Designing a nanobody against an LC3C-like protein

The target is microtubule-associated proteins 1A/1B light chain 3C-like from rays (Batoidea), a member of the LC3 family of autophagy proteins. The site covers a helix and the strand and loops beside it.

Target sequence: MAVVHRGQAQRFKHRKPFAARKGESTLIRSKYPQKVPVIVERYPGEVYLSSLERTKYLVPQDVIMGHFNAIIRSRLALTSSQTIYLVVKNRSLTNMSVTIGEVDQEFKDSDGFLYISYASQEMFGAS

Starting nanobody: EVQLVESGGGVVQPGGSLRLSCVASRIGYRLKVVAWYRQTPGNQRDWLATITSSGDTMYADSVKGRFTVSRDNAKNTVYLQMNSLRPEDTALYYCRDLPDDYWGQGTLVTVSS

Predicted complex (target, then binder):
């Protein structure tokens, strides 16, 4: 029996060297100053939620994290009974009223992208 | 290119009610995650309420208990029911389909005695 691995692309930081990522984010931010370039990936070890088809998103700065949660849910085609948690810098976001722009200001990576992962449970939410 | 279209705005007395509607201009475009905003002159657009494709709702504290967002998927329409209207609710009201970032041109609501 052949083992079928889902095509889990390597994480964005492993696929591209820093200089390429920094150059890309700089160009994006220059072209779209009212938006945030976000890398959205499944949290390591997540087994219930699928990977998104795209990992790179351009998100308007005024989108609050509750809306971003709803956008990710929509792209994953989740039902109302399914819950996701957003994780930034290994901490679950609990304030759903902050904007993506505010999260970007605090947690933007040195390569200029904002990294957010999603998980099916708040199994690490006490950090 | 999709344009959203708001309707249902008008003039109403304080304490009154209005129901706004949001539809898409393109046949076949399905509304996904729709948010309502309002804007007064000289100010940024304020978020009011959001409804997901599955029907979950979210509200800003300023309108919680007075405004209700709902949808009719058979008609591909999202609504904003506004009750107990106050003069400070006077604004241009917009709907926005968040995943694709489409907006309408707005519908004017005036609450005046």
């Amino acid at each position: 029996m052949a083992v079928v691995h889902r095509g889990q692309a390597q994480r964005f930081k492993h696929r591209k060297p820093f200089a390429a990522r920094k150059g890309e984010s700089t160009l994006i931010r220059s072209k779209y100053p009212q938006k945030v370039p976000v890398i959205v990936e499944r949290y390591p070890g997540e087994v219930y939620l699928s990977s998104l088809e795209r990992t790179k998103y351009l998100v308007p700065q005024d989108v609050i994290m509750g809306h971003f949660n709803a956008i990710i849910r929509s792209r994953l085609a989740l039902t109302s009974s399914q819950t996701i948690y957003l994780v930034v810098k290994n901490r679950s976001l609990t304030n759903m009223s902050v904007t993506i722009g505010e999260v970007d200001q605090e947690f933007k990576d040195s390569d200029g992208f904002l990294y957010i992962s999603y998980a099916s449970q708040e199994m690490f939410g006490a950090s | 290119e999709v344009q959203l279209v708001e309707s249902g705005g008008g003039v109403v007395q304080p304490g009154g009610s209005l129901r706004l509607s949001c539809v898409a201009s393109r046949i076949g475009y399905r509304l996904k995650v729709v948010a309502w905003y309002r804007q007064t002159p000289g100010n940024q657009r304020d978020w009011l309420a959001t409804i997901t494709s599955s029907g979950d709702t979210m509200y800003a504290d300023s309108v919680k208990g007075r405004f209700t967002v709902s949808r009719d998927n058979a008609k591909n329409t999202v609504y904003l029911q506004m009750n107990s209207l106050r003069p400070e609710d006077t604004a241009l009201y917009y709907c926005r389909d968040l995943p694709d970032d489409y907006w309408g041109q707005g519908t004017l609501v005036t609450v005046s005695s």

Numbering is sequential along each chain and follows no antibody scheme. Initially, binder W47 (framework) and T50 (CDR2) hydrogen-bond to target H67, while binder M58 rests on target G66. In CDR3, L98 covers target H67 and I71, P99 also meets I71, and R96 and D101 form salt bridges with target D62 and K35, respectively.

All structures and outcomes here are computed rather than measured, and may be mistaken. Each round alters the incumbent, the best binder so far, and changes carry forward only if the variant replaces it.

1. Summary for S54H, L98H and D100E: a large predicted setback. The variant cannot be placed reliably on the target. Binder S54 and D100 had no stable contacts, so the likeliest cause is replacing the leucine against target H67 and I71 with a more polar histidine.

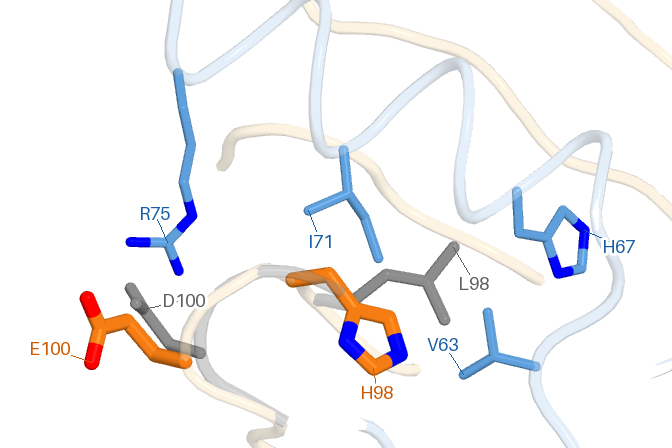
L98H and D100E overlaid on the incumbent's pose near target H67 and I71, with old side chains gray, new ones orange and target residues blue. Each close-up shows one of several predicted models, with close polar atoms joined by dashes; a bond that most other predictions lack is treated as absent in the text.

2. With T52D, P99E and D101F, the binder's predicted hold tightens greatly. E99 trades proline's contact with target I71 for a salt bridge to R75. F101 gives up the bridge to target K35 but spreads over V59, P60, V63 and I71, a nonpolar patch suited to an aromatic ring. Position 52 still only grazes target A70. The CDR3 changes plausibly drive the gain, and all three enter the new incumbent.

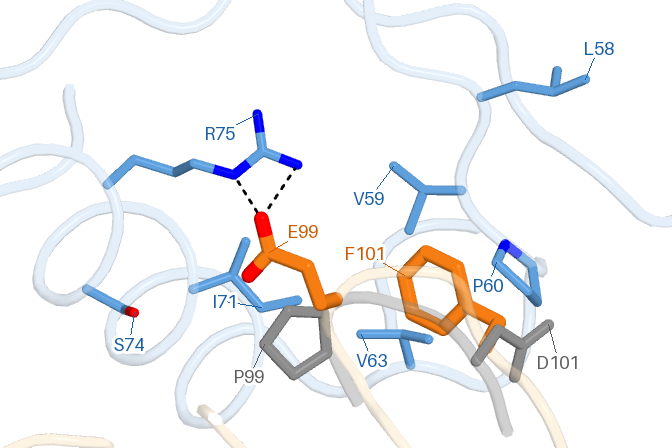
D101F and P99E beside target V59, P60, V63, I71 and R75.

3. If the binder takes on T50V and D56S, its engagement will likely be enhanced. V50 still touches target H67, whose hydrogen bonding shifts from binder T50 and W47 to framework Y37. Position 56 leaves target S80 to hydrogen-bond with R73. Binder D52 now forms a salt bridge with that arginine, and S54 meets target T79. This rearrangement may explain the gain, and both changes join the incumbent.

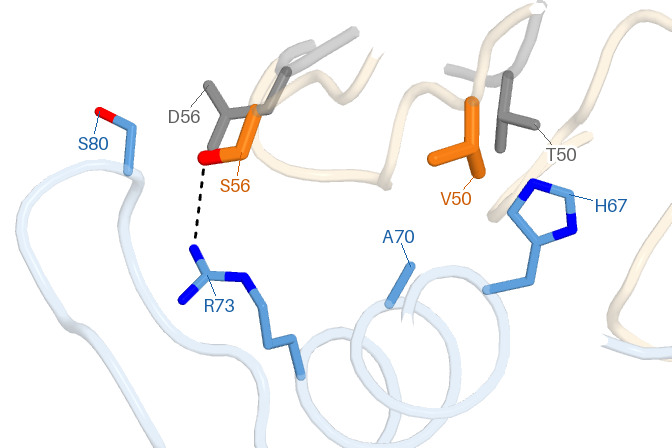
D56S and T50V beside target H67, R73 and S80.

4. V33Y and S53P bring a large predicted setback, with no dependable binding position. In CDR1, tyrosine may be too bulky where V33 met target A70. In CDR2, proline cannot reproduce serine's hydrogen bond to target S74.

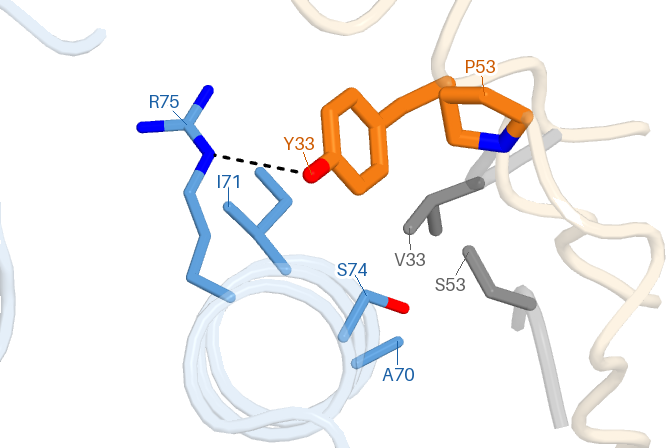
V33Y and S53P near target A70 and S74.

5. With R96K and L98I, the modelled hold loosens sharply, and placement becomes uncertain. Both changes look conservative, but the shorter lysine may miss arginine's salt bridge to target D62, and isoleucine, branched nearer the backbone, may fit target H67 and I71 less well.

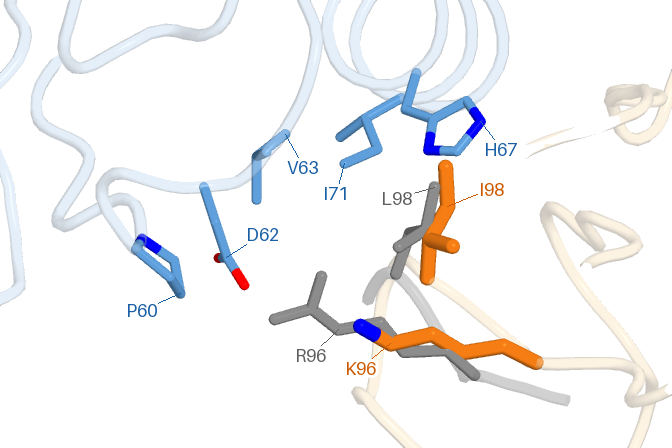
L98I and R96K near target D62, H67 and I71.

6. Given D52N and M58Y, engagement will likely be severely impaired. No convincing complex emerges. Asparagine lacks the charge that paired D52 with target R73, while a rigid tyrosine could crowd target G66 where flexible methionine lay.

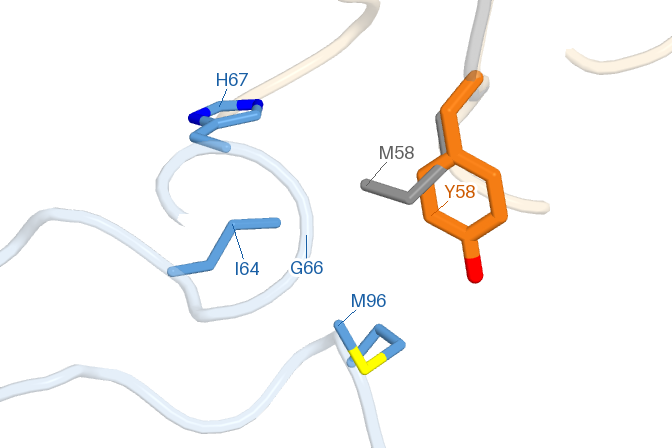
M58Y overlaid on the incumbent's pose near target I64, G66 and M96.

7. Summary for V50T and S56N: a predicted setback. Binder T50 and W47 regain their hydrogen bonds to target H67 at Y37's expense. N56 only brushes target R73, the D52 salt bridge disappears, and S54 leaves target T79. Undoing the network from round 3 apparently costs more than the restored bonds repay.

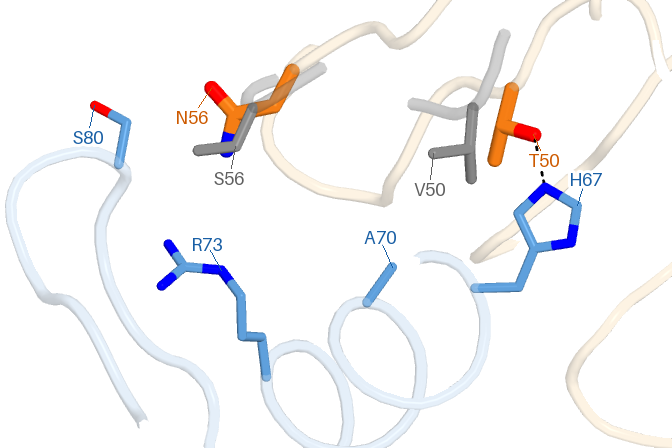
V50T and S56N beside target H67, R73 and S80.

8. With D52P and F101Y, the predicted grip weakens greatly. Y101 keeps phenylalanine's contacts with target P60, V63 and I71, whereas P52 loses the bridge to target R73 and S54 slips off target T79. That points toward the proline, although tyrosine's hydroxyl could also carry a cost.

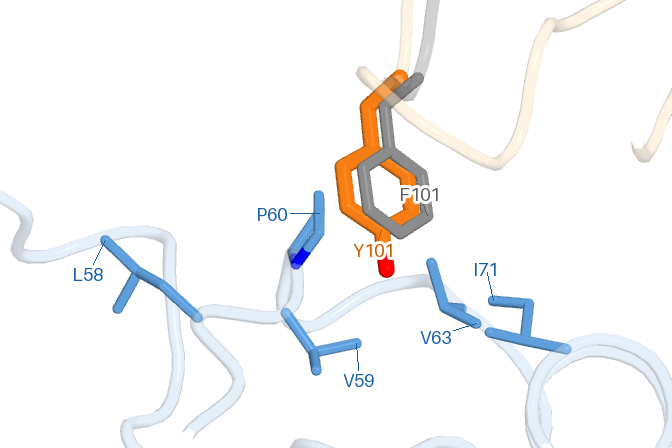
F101Y against target P60, V63 and I71.

9. If the binder adopts R30S, V50T and F101D, engagement is expected to suffer badly. Position 30 has no lasting contact either way, and the bonding around target H67 reverts as in round 7. D101 recovers the bridge to target K35 but abandons V63 and I71, suggesting that this charge pair is a poor substitute for nonpolar coverage.

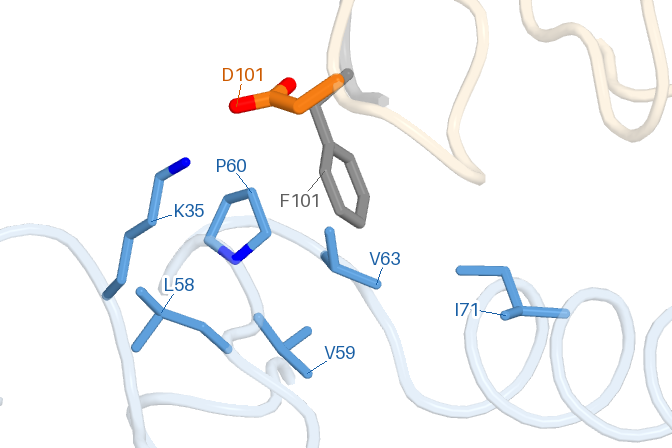
F101D near target K35, P60, V63 and I71.

10. S56V and F101D amount to a predicted setback. Valine leans on target S80 but has no hydroxyl to bond with R73. D101 merely skims target K35 and P60, leaving phenylalanine's patch largely uncovered. Either loss could matter.

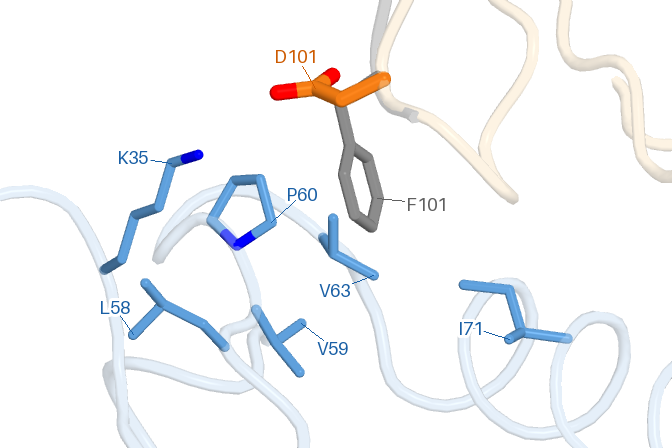
F101D beside target K35, V59 and P60.

11. With K32E and L98I, the computed hold loosens markedly. The contacts do not explain it: position 32 still grazes target S74, I98 retains target H67 and I71, and binder A35 gains contact with H67. L98I also appeared in round 5, making it a suspect.

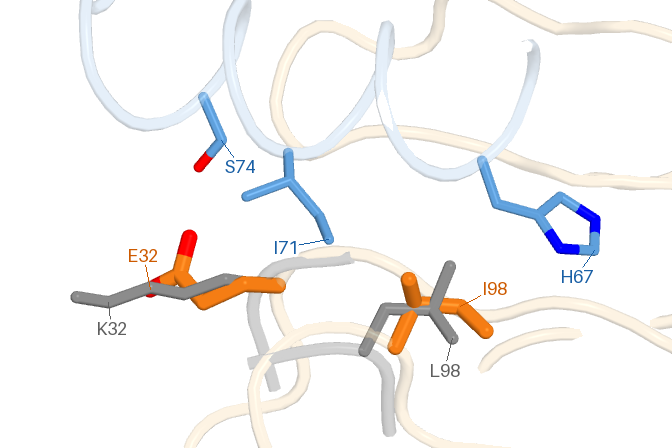
L98I and K32E near target H67, I71 and S74.

12. Taking on S54L and F101V will likely impair engagement severely, and the variant finds no trustworthy placement. Leucine may be too large for serine's spot against target T79, and valine too small to span target P60, V63 and I71.

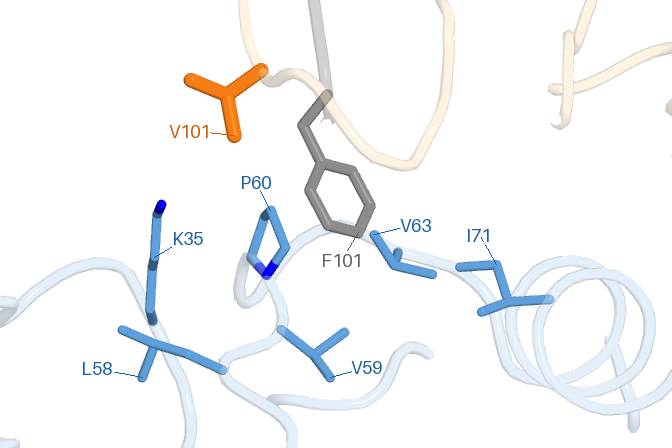
F101V near target P60, V63 and I71.

13. Summary for S56Q, M58S and R96W: a major predicted setback. The binding arrangement is unresolved. The old side chains supplied a hydrogen bond to target R73, contact with G66 and a salt bridge to D62, respectively. Bulky, uncharged tryptophan cannot replace that bridge, though all three changes may contribute.

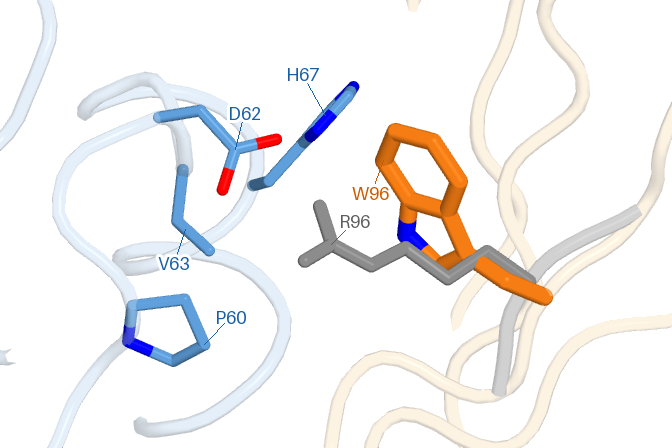
R96W overlaid on the incumbent's pose near target P60 and D62.

14. With S53A, E99K and F101R, the expected hold slackens drastically, leaving no credible complex. Alanine lacks serine's hydroxyl for bonding to target S74, lysine would likely repel target R75 where glutamate attracted it, and arginine would put charge on the nonpolar patch.

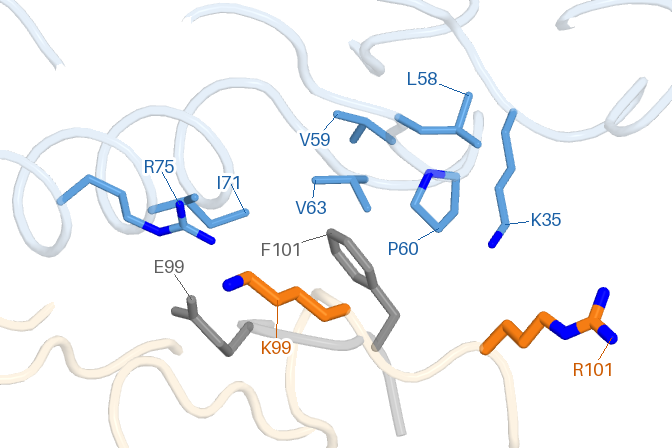
F101R and E99K overlaid on the incumbent's pose near target V63, I71 and R75.

15. If the binder acquires S53T, S54G and F101D, engagement will likely be much weaker. T53 preserves the hydrogen bond to target S74, but G54 loses target T79 and D101 scarcely reaches target K35 and P60. The missing ring and a more flexible CDR2 are plausible causes.

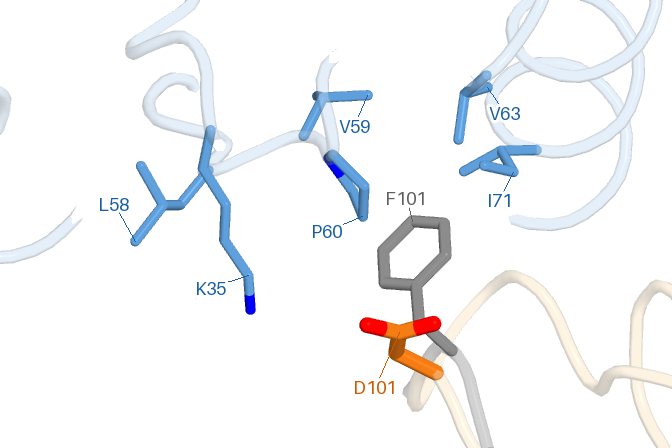
F101D alongside target K35, P60 and V63.

16. For M58F, L98V and F101D, the prediction is a setback. Binder F58 extends from target G66 to I64 and M96, while V98 exchanges target H67 for V63 and keeps I71. D101 again makes little contact. The added packing may soften the loss of F101 without making up for it.

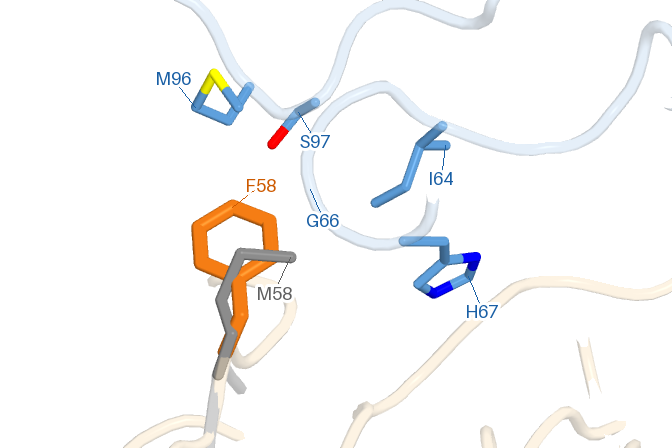
M58F against target I64, G66 and M96.

17. With S54Y and L98P, the modelled grip loosens greatly. Y54 moves from target T79 to S74 and A77, and P98 from target I71 to V63. Binder F101, though unchanged, loses its whole patch, and binder K32 approaches the like-charged target R75. Proline may be reshaping CDR3.

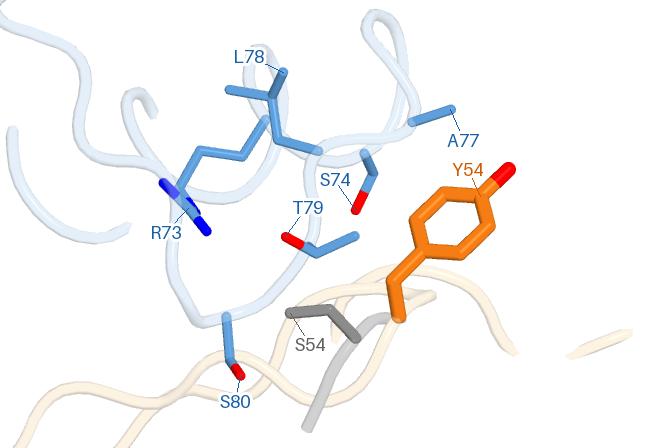
S54Y near target S74, A77 and T79.

18. If the binder takes on L98R and E99W, engagement will likely be heavily impaired. R98 replaces leucine's packing with a backbone hydrogen bond to target H67. W99 forfeits the bridge to target R75 and enters the nonpolar patch, while binder W47, M58 and F101 each lose contact area. Tryptophan's broad reach apparently cannot offset the disruption.

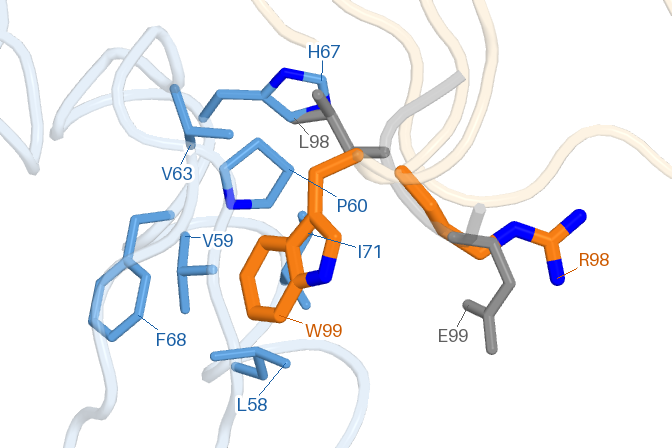
E99W and L98R near target V63, H67, F68 and I71, with the incumbent overlaid on the new pose.

The best design comes from round 3 and carries T50V, T52D, D56S, P99E and D101F. It is predicted to bind far better than the start, with a confidently modelled interface.

Final nanobody: EVQLVESGGGVVQPGGSLRLSCVASRIGYRLKVVAWYRQTPGNQRDWLAVIDSSGSTMYADSVKGRFTVSRDNAKNTVYLQMNSLRPEDTALYYCRDLEDFYWGQGTLVTVSS

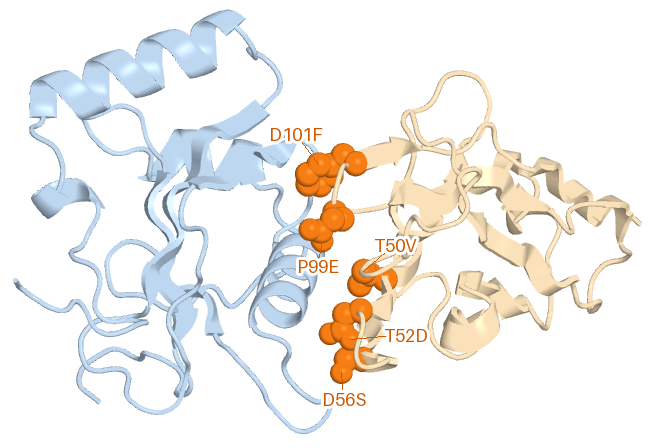
The final complex, with the target pale blue, the binder pale orange and side chains that differ from the start as orange spheres.

The predictions favor a nonpolar center flanked by complementary charges. In CDR3, that means phenylalanine at 101 over target P60, V63 and I71, and leucine at 98 against target H67 and I71. Around them, acidic binder residues at 52 and 99 pair with target R73 and R75, and arginine at 96 pairs with target D62.

In CDR2, they favor small hydroxyl-bearing side chains at 53, 54 and 56, facing target S74, T79 and R73. Valine at 50 rests on target H67 while binder Y37 supplies the hydrogen bond, and binder V33, W47 and M58 add packing along the helix.

The predictions argue against small or charged residues at 101, replacing L98, removing the flanking charges, and proline at 52 or 53. Because every round combines changes, these preferences for individual positions remain inferences.